The target is a bacterial GIY-YIG domain-containing protein.

Target sequence: MRCFLYILKSLKDQEYYIGIAEDVEKRLKQHNAGKTFSTRSRRPFLLIYEEEHPTREAARKREMFLKSYAGVKEKRKIVNRIKNIGL

Starting minibinder sequence: QEAIWERNARQFYEVYQEAREEEGEDFDREKFRKLFRIMRRFLSGMVNPEERKEFTRYMAALREALEAEQ

Predicted structure:
């Protein structure tokens, strides 16, 4: 079953949130509706990036990598590229 | 295939409508207008030139729908 890695930007603190979901639209709505405890205080969020993976396990590995120290440069590269495209 | 700016705008509207219905008279319309302005500014940076006209039309219609509730 396919799964997506997604990145949100908090408009409250200008920082990013990385997660995975099979249905990104539903998950984004849950974040913005305050139904996810860990992100409730950081609302509102905008979806800035998503990438598809063939399985939930693959998406999870990508998520863990991007949240780790080893993944910092890759995360930064993604965020910077999105800024350039958005202009 | 829906553009990222469009997905965000639609989701924002849906969450706004749900919050207004749940909060009723307690709904803070002015705080929401500020959030709408911030959201629109950020999303405008995600719109390519080919999408600019559609984006402008969509945001104007959304703003009208949100403000007509008074």
């Amino acid at each position: 079953m396919r799964c997506f890695l997604y990145i949100l930007k908090s408009l409250k603190d200008q920082e990013y949130y990385i997660g995975i979901a099979e249905d990104v639209e539903k998950r984004l709505k849950q974040h913005n509706a305050g139904k996810t405890f860990s992100t409730r205080s950081r609302r509102p969020f905008l979806l800035i990036y998503e990438e598809e993976h063939p399985t939930r396990e693959a998406a999870r590995k990508r998520e863990m990598f991007l949240k780790s120290y080893a993944g910092v440069k890759e995360k930064r590269k993604i965020v910077n590229r999105i800024k350039n495209i958005g202009l | 295939q829906e553009a990222i700016w469009e997905r965000n705008a639609r989701q924002f509207y849906e969450v706004y409508q749900e919050a207004r219905e749940e909060e009723g008279e307690d709904f803070d319309r002015e705080k929401f207008r500020k959030l709408f302005r911030i959201m629109r500014r950020f999303l405008s940076g995600m719109v390519n030139p080919e999408e600019r006209k559609e984006f402008t039309r969509y945001m104007a219609a959304l703003r009208e729908a949100l403000e007509a509730e008074q």

Every structure and effect described here comes from a computational prediction of the interface, and none has been measured.

## Mutant 1

With binder Val15 to Ala, Glu18 to Asp and Ile38 to Leu, predicted affinity falls sharply below that of the starting design, which serves as the reference until bettered. Originally, Val15 rests against target Asn32, Glu18 forms a salt bridge with target Lys29, and Ile38 contacts target Leu11. The mutant has no reliable pose, and no single mutation can be blamed.

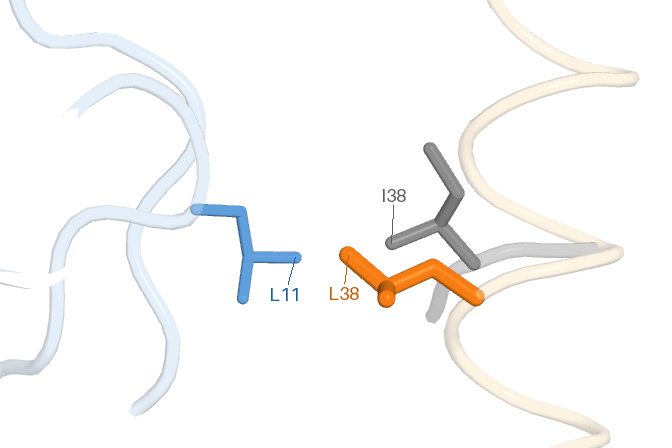
Ile38 to Leu near target Leu11, overlaid on the reference pose, with the old side chain gray, the new one orange and target residues blue. Dashes in these pictures mark polar contacts in a single prediction; the text counts only contacts that most of the models share.

## Mutant 2

Val15 to Asn seems to leave predicted affinity intact. Valine, in the binder's first helix, packs against target Asn32, whereas asparagine only grazes it. This reference apparently tolerates the looser contact and is retained.

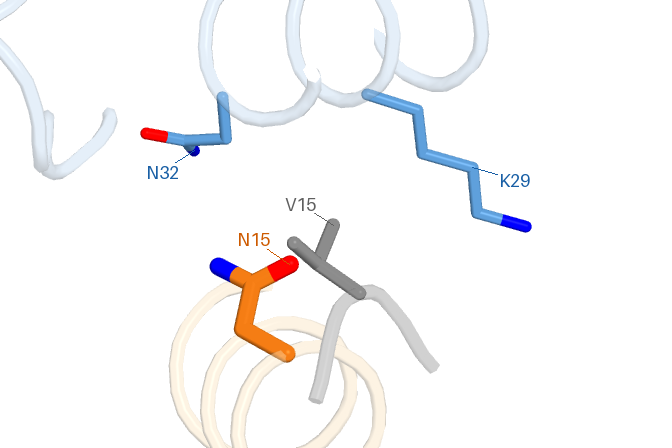
Val15 to Asn, with target Lys29 and Asn32.

## Mutant 3

With Phe42 to Leu in the second helix, the binder is predicted to match the reference, which is kept. Phenylalanine contacts target Lys9 and Leu46; leucine, in a shifted pose, contacts target Leu46 and Leu87. Binder Met39 and Met46 reach target Leu46 and Ile48, respectively, perhaps offsetting the loss of binder Glu18's salt bridge.

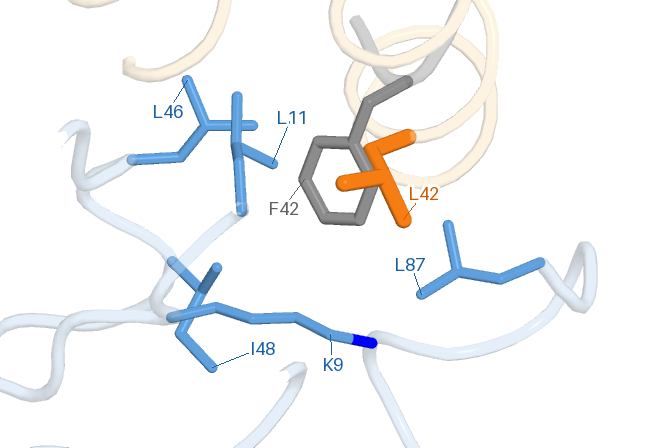
Phe42 to Leu, with target Lys9, Leu11, Leu46, Ile48 and Leu87.

## Mutant 4

With Gln11 to Asn, the computed affinity for the target rises, and this mutant becomes the reference. Glutamine lies against Leu28 and Lys29 of a target helix and hydrogen bonds to its Asn32. Asparagine gives up only the Lys29 contact. The shorter amide may make the same hydrogen bond with less flexibility to lose.

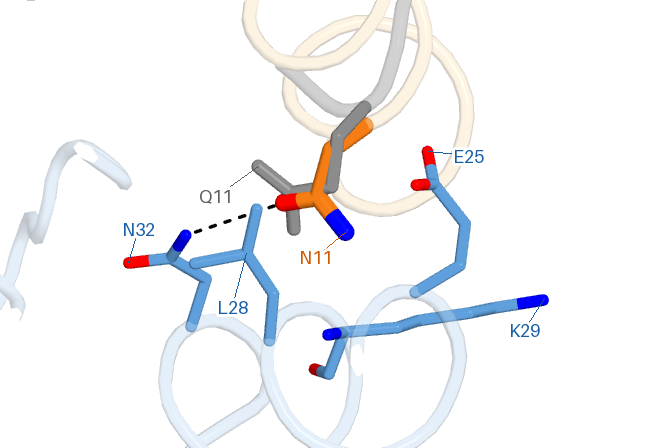
Gln11 to Asn, with target Glu25, Leu28, Lys29 and Asn32.

## Mutant 5

Asn8 to Asp seems to diminish predicted affinity severely. Asparagine sits against Leu46 and Leu47 of a target strand and hydrogen bonds to the Leu47 backbone; with aspartate, no dependable pose emerges. The two are similar in size, so the likely cause is a negative charge beside the leucines, or the loss of the amide's hydrogen bond donor.

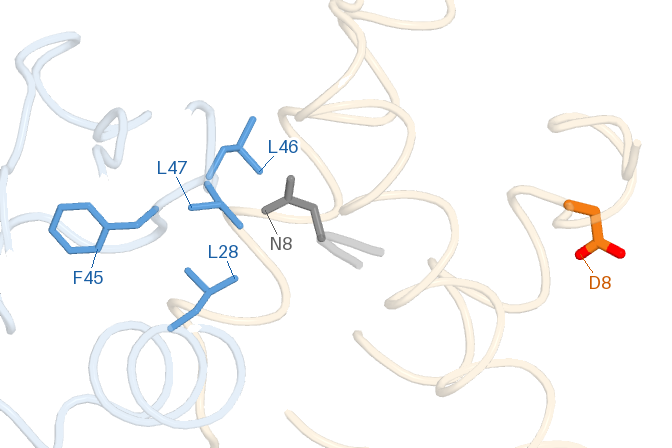
Asn8 to Asp overlaid on the reference pose, with target Leu28, Phe45, Leu46 and Leu47.

## Mutant 6

With Asn11 to Tyr, Phe42 to Tyr and Met46 to Ala in place, the binder is predicted to underperform the reference by far. The mutations replace the amide bonded to target Asn32, add a hydroxyl to the ring against target Leu11 and Leu46, and truncate the side chain touching target Leu87. No convincing pose results, and their effects cannot be separated.

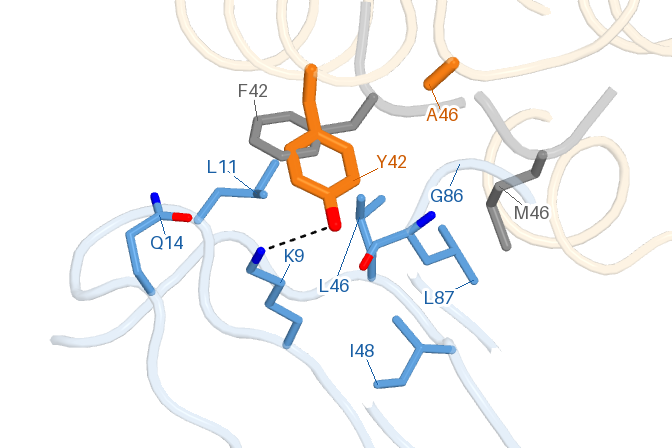
Phe42 to Tyr and Met46 to Ala, with target Lys9, Leu11, Leu46, Ile48 and Leu87.

## Mutant 7

With Arg7 to Tyr, Asn8 to Val and Asn11 to Asp, modelled affinity drops steeply. Arg7 forms salt bridges with target Glu25 and Glu50, while the asparagines hydrogen bond to target Leu47 and Asn32. Altering this whole polar face of the first helix leaves no credible pose, although the share of each mutation is unknown.

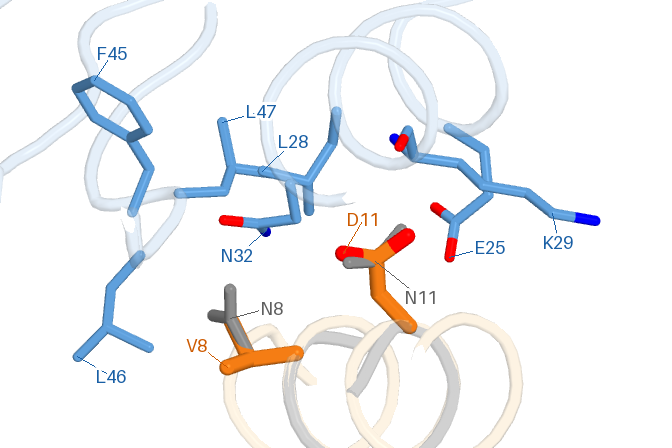
Asn8 to Val and Asn11 to Asp overlaid on the reference pose, with target Leu28, Asn32, Leu46 and Leu47.

## Mutant 8

Arg7 to Thr seems to diminish computed affinity greatly, and the binder cannot be placed with confidence. Threonine has neither the reach nor the charge to pair with target Glu25 and Glu50. Since this mutation stands alone, it suggests that the arginine's salt bridges anchor the interface.

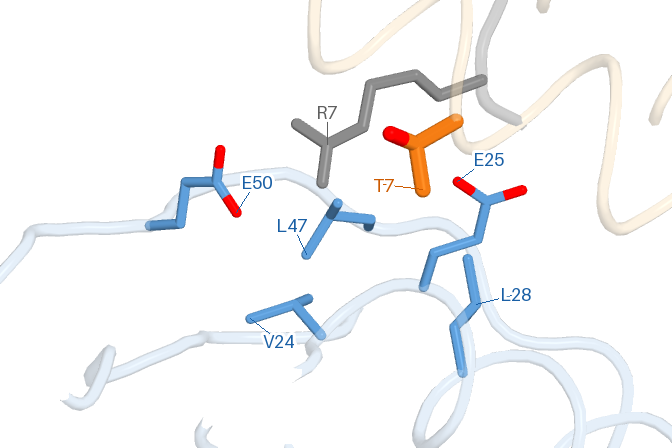
Arg7 to Thr, with target Val24, Glu25, Leu28, Leu47 and Glu50.

## Mutant 9

With Phe42 to Ile in place, the binder is expected to underperform the reference. The pose shifts, and isoleucine touches only target Leu87, where phenylalanine contacted target Leu11 and Leu46. Binder Ile4 gains target Leu47, and binder Trp5 gains target Ile85 and Leu87, without making up the deficit. The tolerated leucine kept the Leu46 contact, so its loss may matter here.

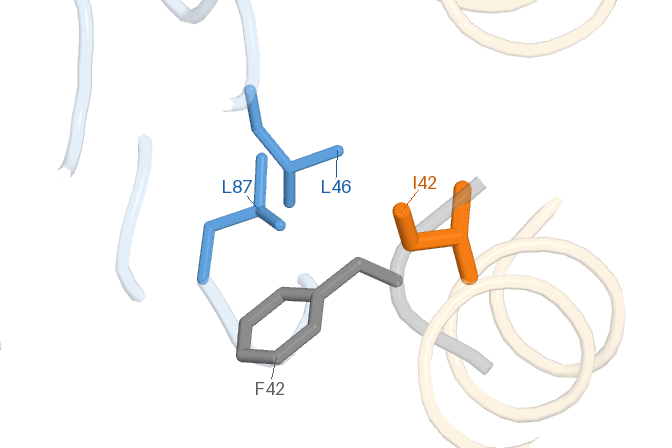
Phe42 to Ile, with the old binder overlaid on the new pose, beside target Leu46 and Leu87.

## Mutant 10

With Glu18 to Met, predicted affinity falls. Methionine still lies against target Lys29 but cannot pair with its charge, which plausibly explains the decline. A new salt bridge from binder Glu22 to target Lys35 and a contact from binder Phe42 to target Leu87 do not compensate.

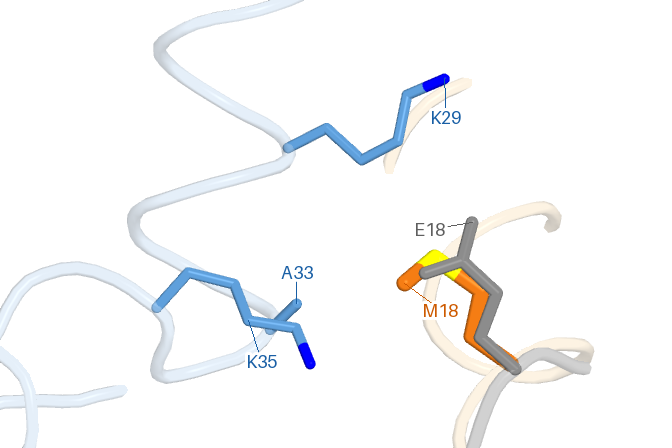
Glu18 to Met, with target Lys29, Ala33 and Lys35.

## Mutant 11

Ile38 to Leu seems to enhance predicted affinity, and the mutant becomes the reference. Both side chains contact target Leu11 from the second helix, but binder Phe42 now also reaches target Leu87. Leucine's different branching may let the helix settle more snugly. The failure of mutant 1 therefore probably arose from its other mutations or from the combination.

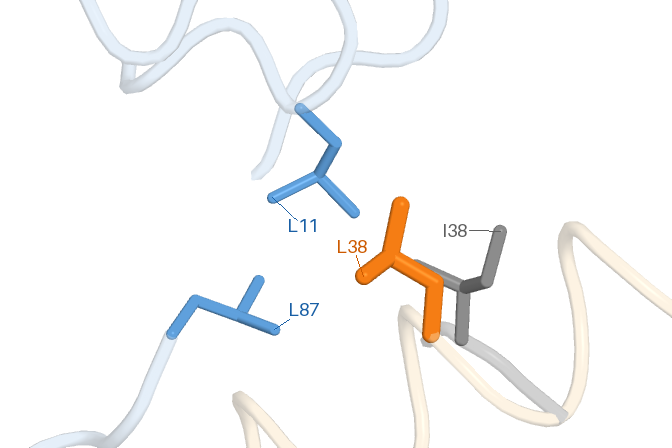
Ile38 to Leu, with target Leu11 and Leu87.

## Mutant 12

With Asn8 to Asp introduced into this new reference, the binder is predicted to underperform it by a wide margin. As in mutant 5, replacing the amide that meets target Leu46 and the Leu47 backbone leaves no trustworthy pose. The gain from binder Leu38 does not rescue it.

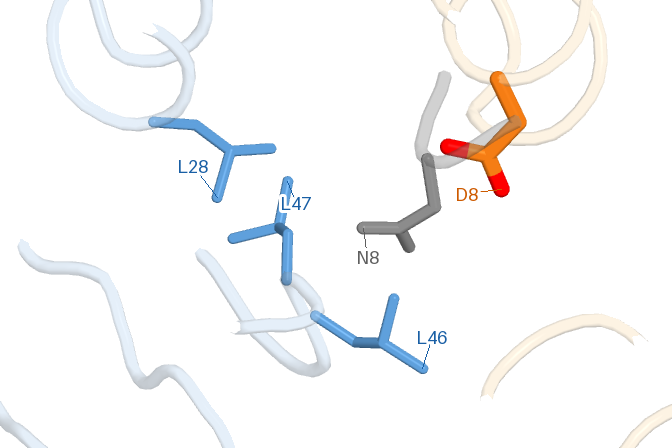
Asn8 to Asp overlaid on the reference pose, with target Leu28, Leu46 and Leu47.

## Mutant 13

With Gly45 to Pro, modelled affinity stays about where it was, and the reference stands. Glycine, in the second helix, only brushes target Ile85; proline brushes target Ile85 and Gly86, while binder Phe42 loses target Leu87. Proline often disrupts helices, but here it appears to be accommodated.

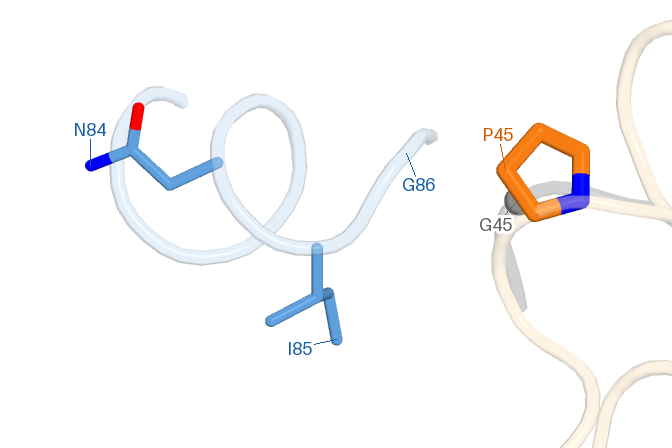
Gly45 to Pro, with target Asn84, Ile85 and Gly86.

## Mutant 14

Together, Ile4 to Met, Phe42 to Thr and Gly45 to Pro seem to enhance predicted affinity, giving a new reference. The longer methionine keeps isoleucine's contacts with target Leu47 and Ile48 and extends along the strand to Tyr49 and Glu50. Threonine retains only target Leu46 from phenylalanine's contacts with target Lys9, Leu11, Leu46, Ile85 and Leu87. Proline now rests against target Lys83, and its backbone hydrogen bonds to the backbone of target Ile85 and Gly86.

Elsewhere, binder Glu14 replaces Glu18 as the partner of target Lys29, and binder Leu35 and Met39 gain target Leu11 and Leu46, respectively. Proline alone was neutral, so removing the bulky ring may let the target's C-terminal loop approach it, but the added reach of methionine could equally be responsible for the gain.

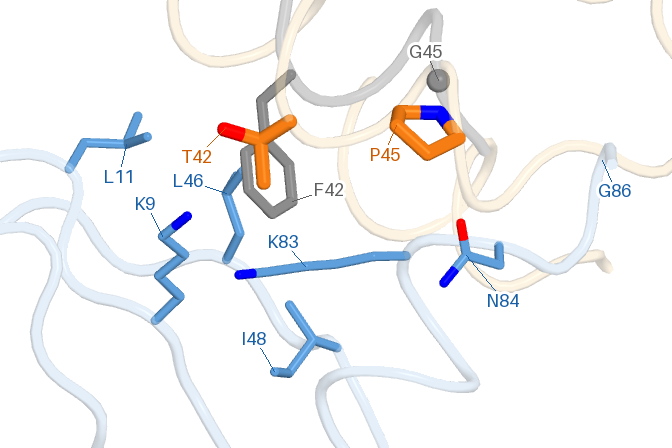
Phe42 to Thr and Gly45 to Pro, with target Lys9, Leu11, Leu46, Lys83 and Gly86.

## Mutant 15

With Arg7 to Leu, Glu14 to Lys and Leu38 to Val in place, the binder is expected to fall far short of the reference. Leu7 touches target Glu25 and Leu28 but cannot form arginine's salt bridges, and Lys14 loses the pairing with target Lys29. Binder Glu2 and Arg10 also approach like charges, target Glu25 and Lys29. Val38, in place of a leucine that only skimmed the target, joins binder Phe12 against target Leu11. The loss is probably electrostatic, in keeping with mutant 8, though no mutation is isolated.

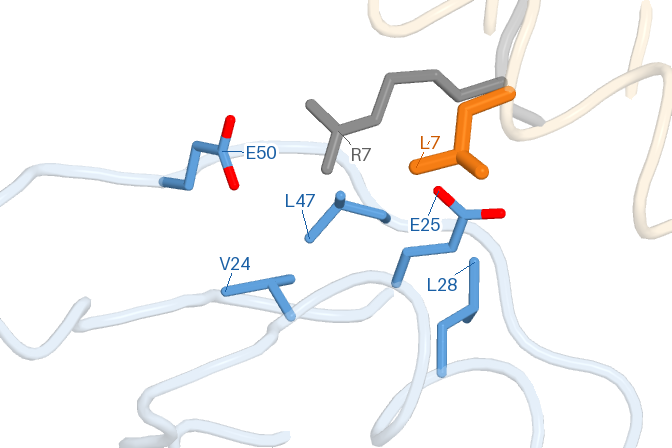
Arg7 to Leu, with target Val24, Glu25, Leu28, Leu47 and Glu50.

## Mutant 16

With Val15 to Asn, the computed affinity of the current reference falls. As in mutant 2, the contact with target Asn32 loosens, but now binder Pro45 also loses its backbone hydrogen bond to target Ile85. A mutation that was neutral earlier may be costly here because this pose depends more on the valine.

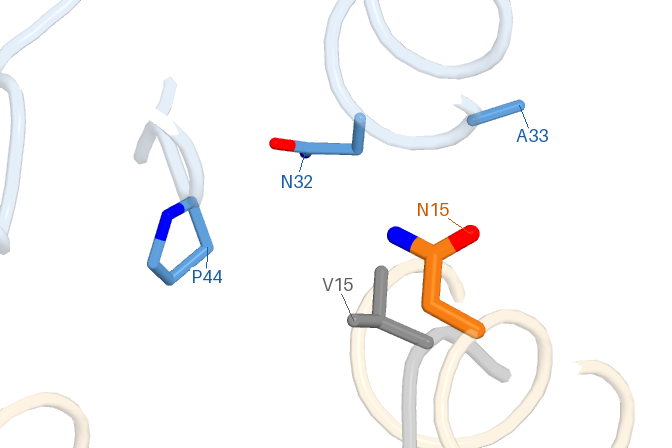
Val15 to Asn, with target Asn32, Ala33 and Pro44.

## Mutant 17

Asp26 to Asn seems to leave predicted affinity unchanged and is not carried forward. The position lies in the binder loop between the first two helices, where neither side chain makes lasting contact with the target, so its charge presumably matters little.

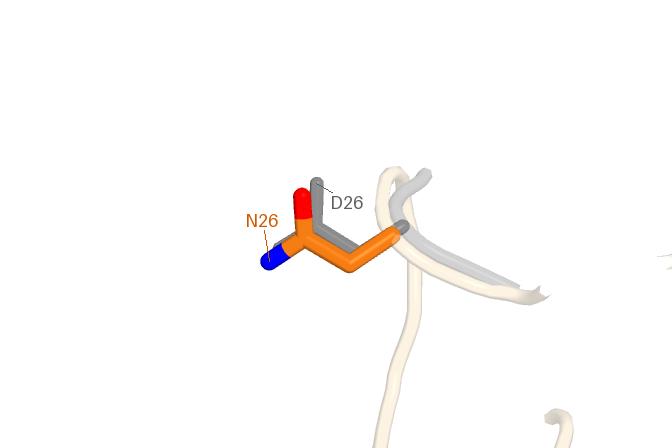
Asp26 to Asn, with no target residue close enough to be drawn.

## Mutant 18

With Asn11 to Ile, Val15 to Leu and Met39 to Leu in place, the binder is predicted to trail the reference badly. Ile11 lies against target Glu25, Leu28 and Lys29 but cannot hydrogen bond to Asn32. Leu15 and Leu39 preserve the contacts with target Asn32 and Leu46. Binder Met4 loses target Ile48, binder Pro45 loses target Lys83 and Ile85, and binder Glu2 nears the like-charged target Glu25. The missing amide is a plausible but unproven cause.

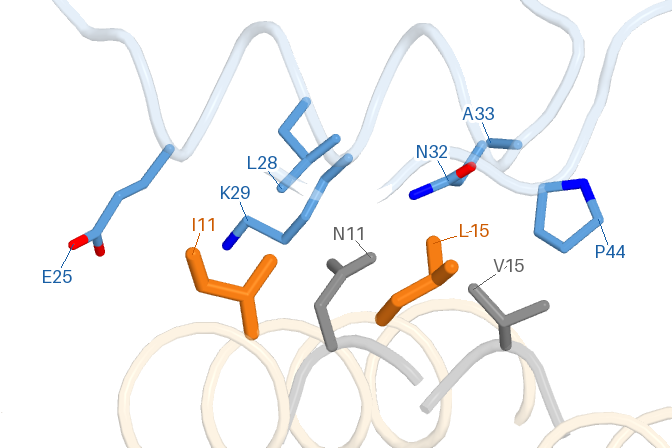
Asn11 to Ile and Val15 to Leu, with target Glu25, Leu28, Lys29 and Asn32.

## Mutant 19

With Arg10 to Phe, Glu14 to Asn and Leu43 to Ala, modelled affinity falls markedly. The salt bridges to target Glu25 and Lys29 disappear: Phe10 makes no stable contact, and Asn14 scarcely reaches the lysine. Ala43 loses leucine's contact with target Leu46, and binder Pro45 loses target Lys83, Ile85 and Gly86. Both helices are affected, and the damage cannot be apportioned.

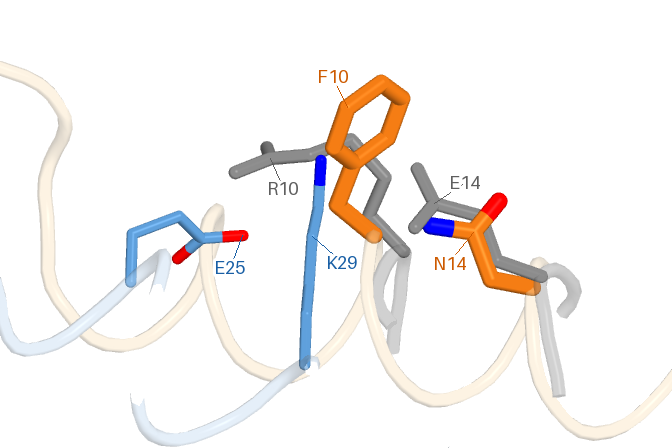
Arg10 to Phe and Glu14 to Asn, with target Glu25 and Lys29.

## What the predictions favor

The best design is mutant 14, which carries Ile4 to Met, Gln11 to Asn, Ile38 to Leu, Phe42 to Thr and Gly45 to Pro. Its interface is modelled with confidence, and it is predicted to bind far better than the starting design.

Final sequence: QEAMWERNARNFYEVYQEAREEEGEDFDREKFRKLFRLMRRTLSPMVNPEERKEFTRYMAALREALEAEQ

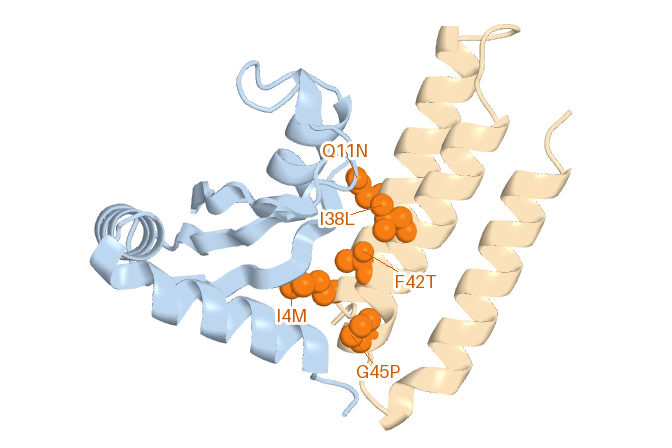
The final complex, with the target pale blue, the binder pale orange and side chains that differ from the start as orange spheres.

On the binder's first helix, the predictions favor precisely placed polar groups. The clearest requirements are a long, positive side chain at position 7, where arginine bridges target Glu25 and Glu50, and a neutral amide at position 8 for the target Leu47 backbone. Asn11 is preferred to glutamine for bonding to target Asn32, with Val15 packed alongside. An acid at position 14 or 18 should face target Lys29, while Arg10 pairs with target Glu25 and Met4 follows the target strand, though these last two were only altered in combination.

On the second helix, the predictions favor mostly nonpolar side chains: Leu35 against target Leu11 and Pro44, Met39 and Leu43 against target Leu46, and Met46 against target Ile48 and Ile82. Leucine is preferred to isoleucine at position 38, although it ends up only skimming the target. Position 42 need not be aromatic, but appears best kept in contact with target Leu46. Thr42 and Pro45 are favored together with Met4, a combination in which the proline meets the target's C-terminal loop.

The predictions argue against shortening or neutralizing Arg7, placing an acid at position 8, putting isoleucine at position 42, bringing like charges near target Glu25 or Lys29, and trading salt bridges or hydrogen bonds for nonpolar contact alone.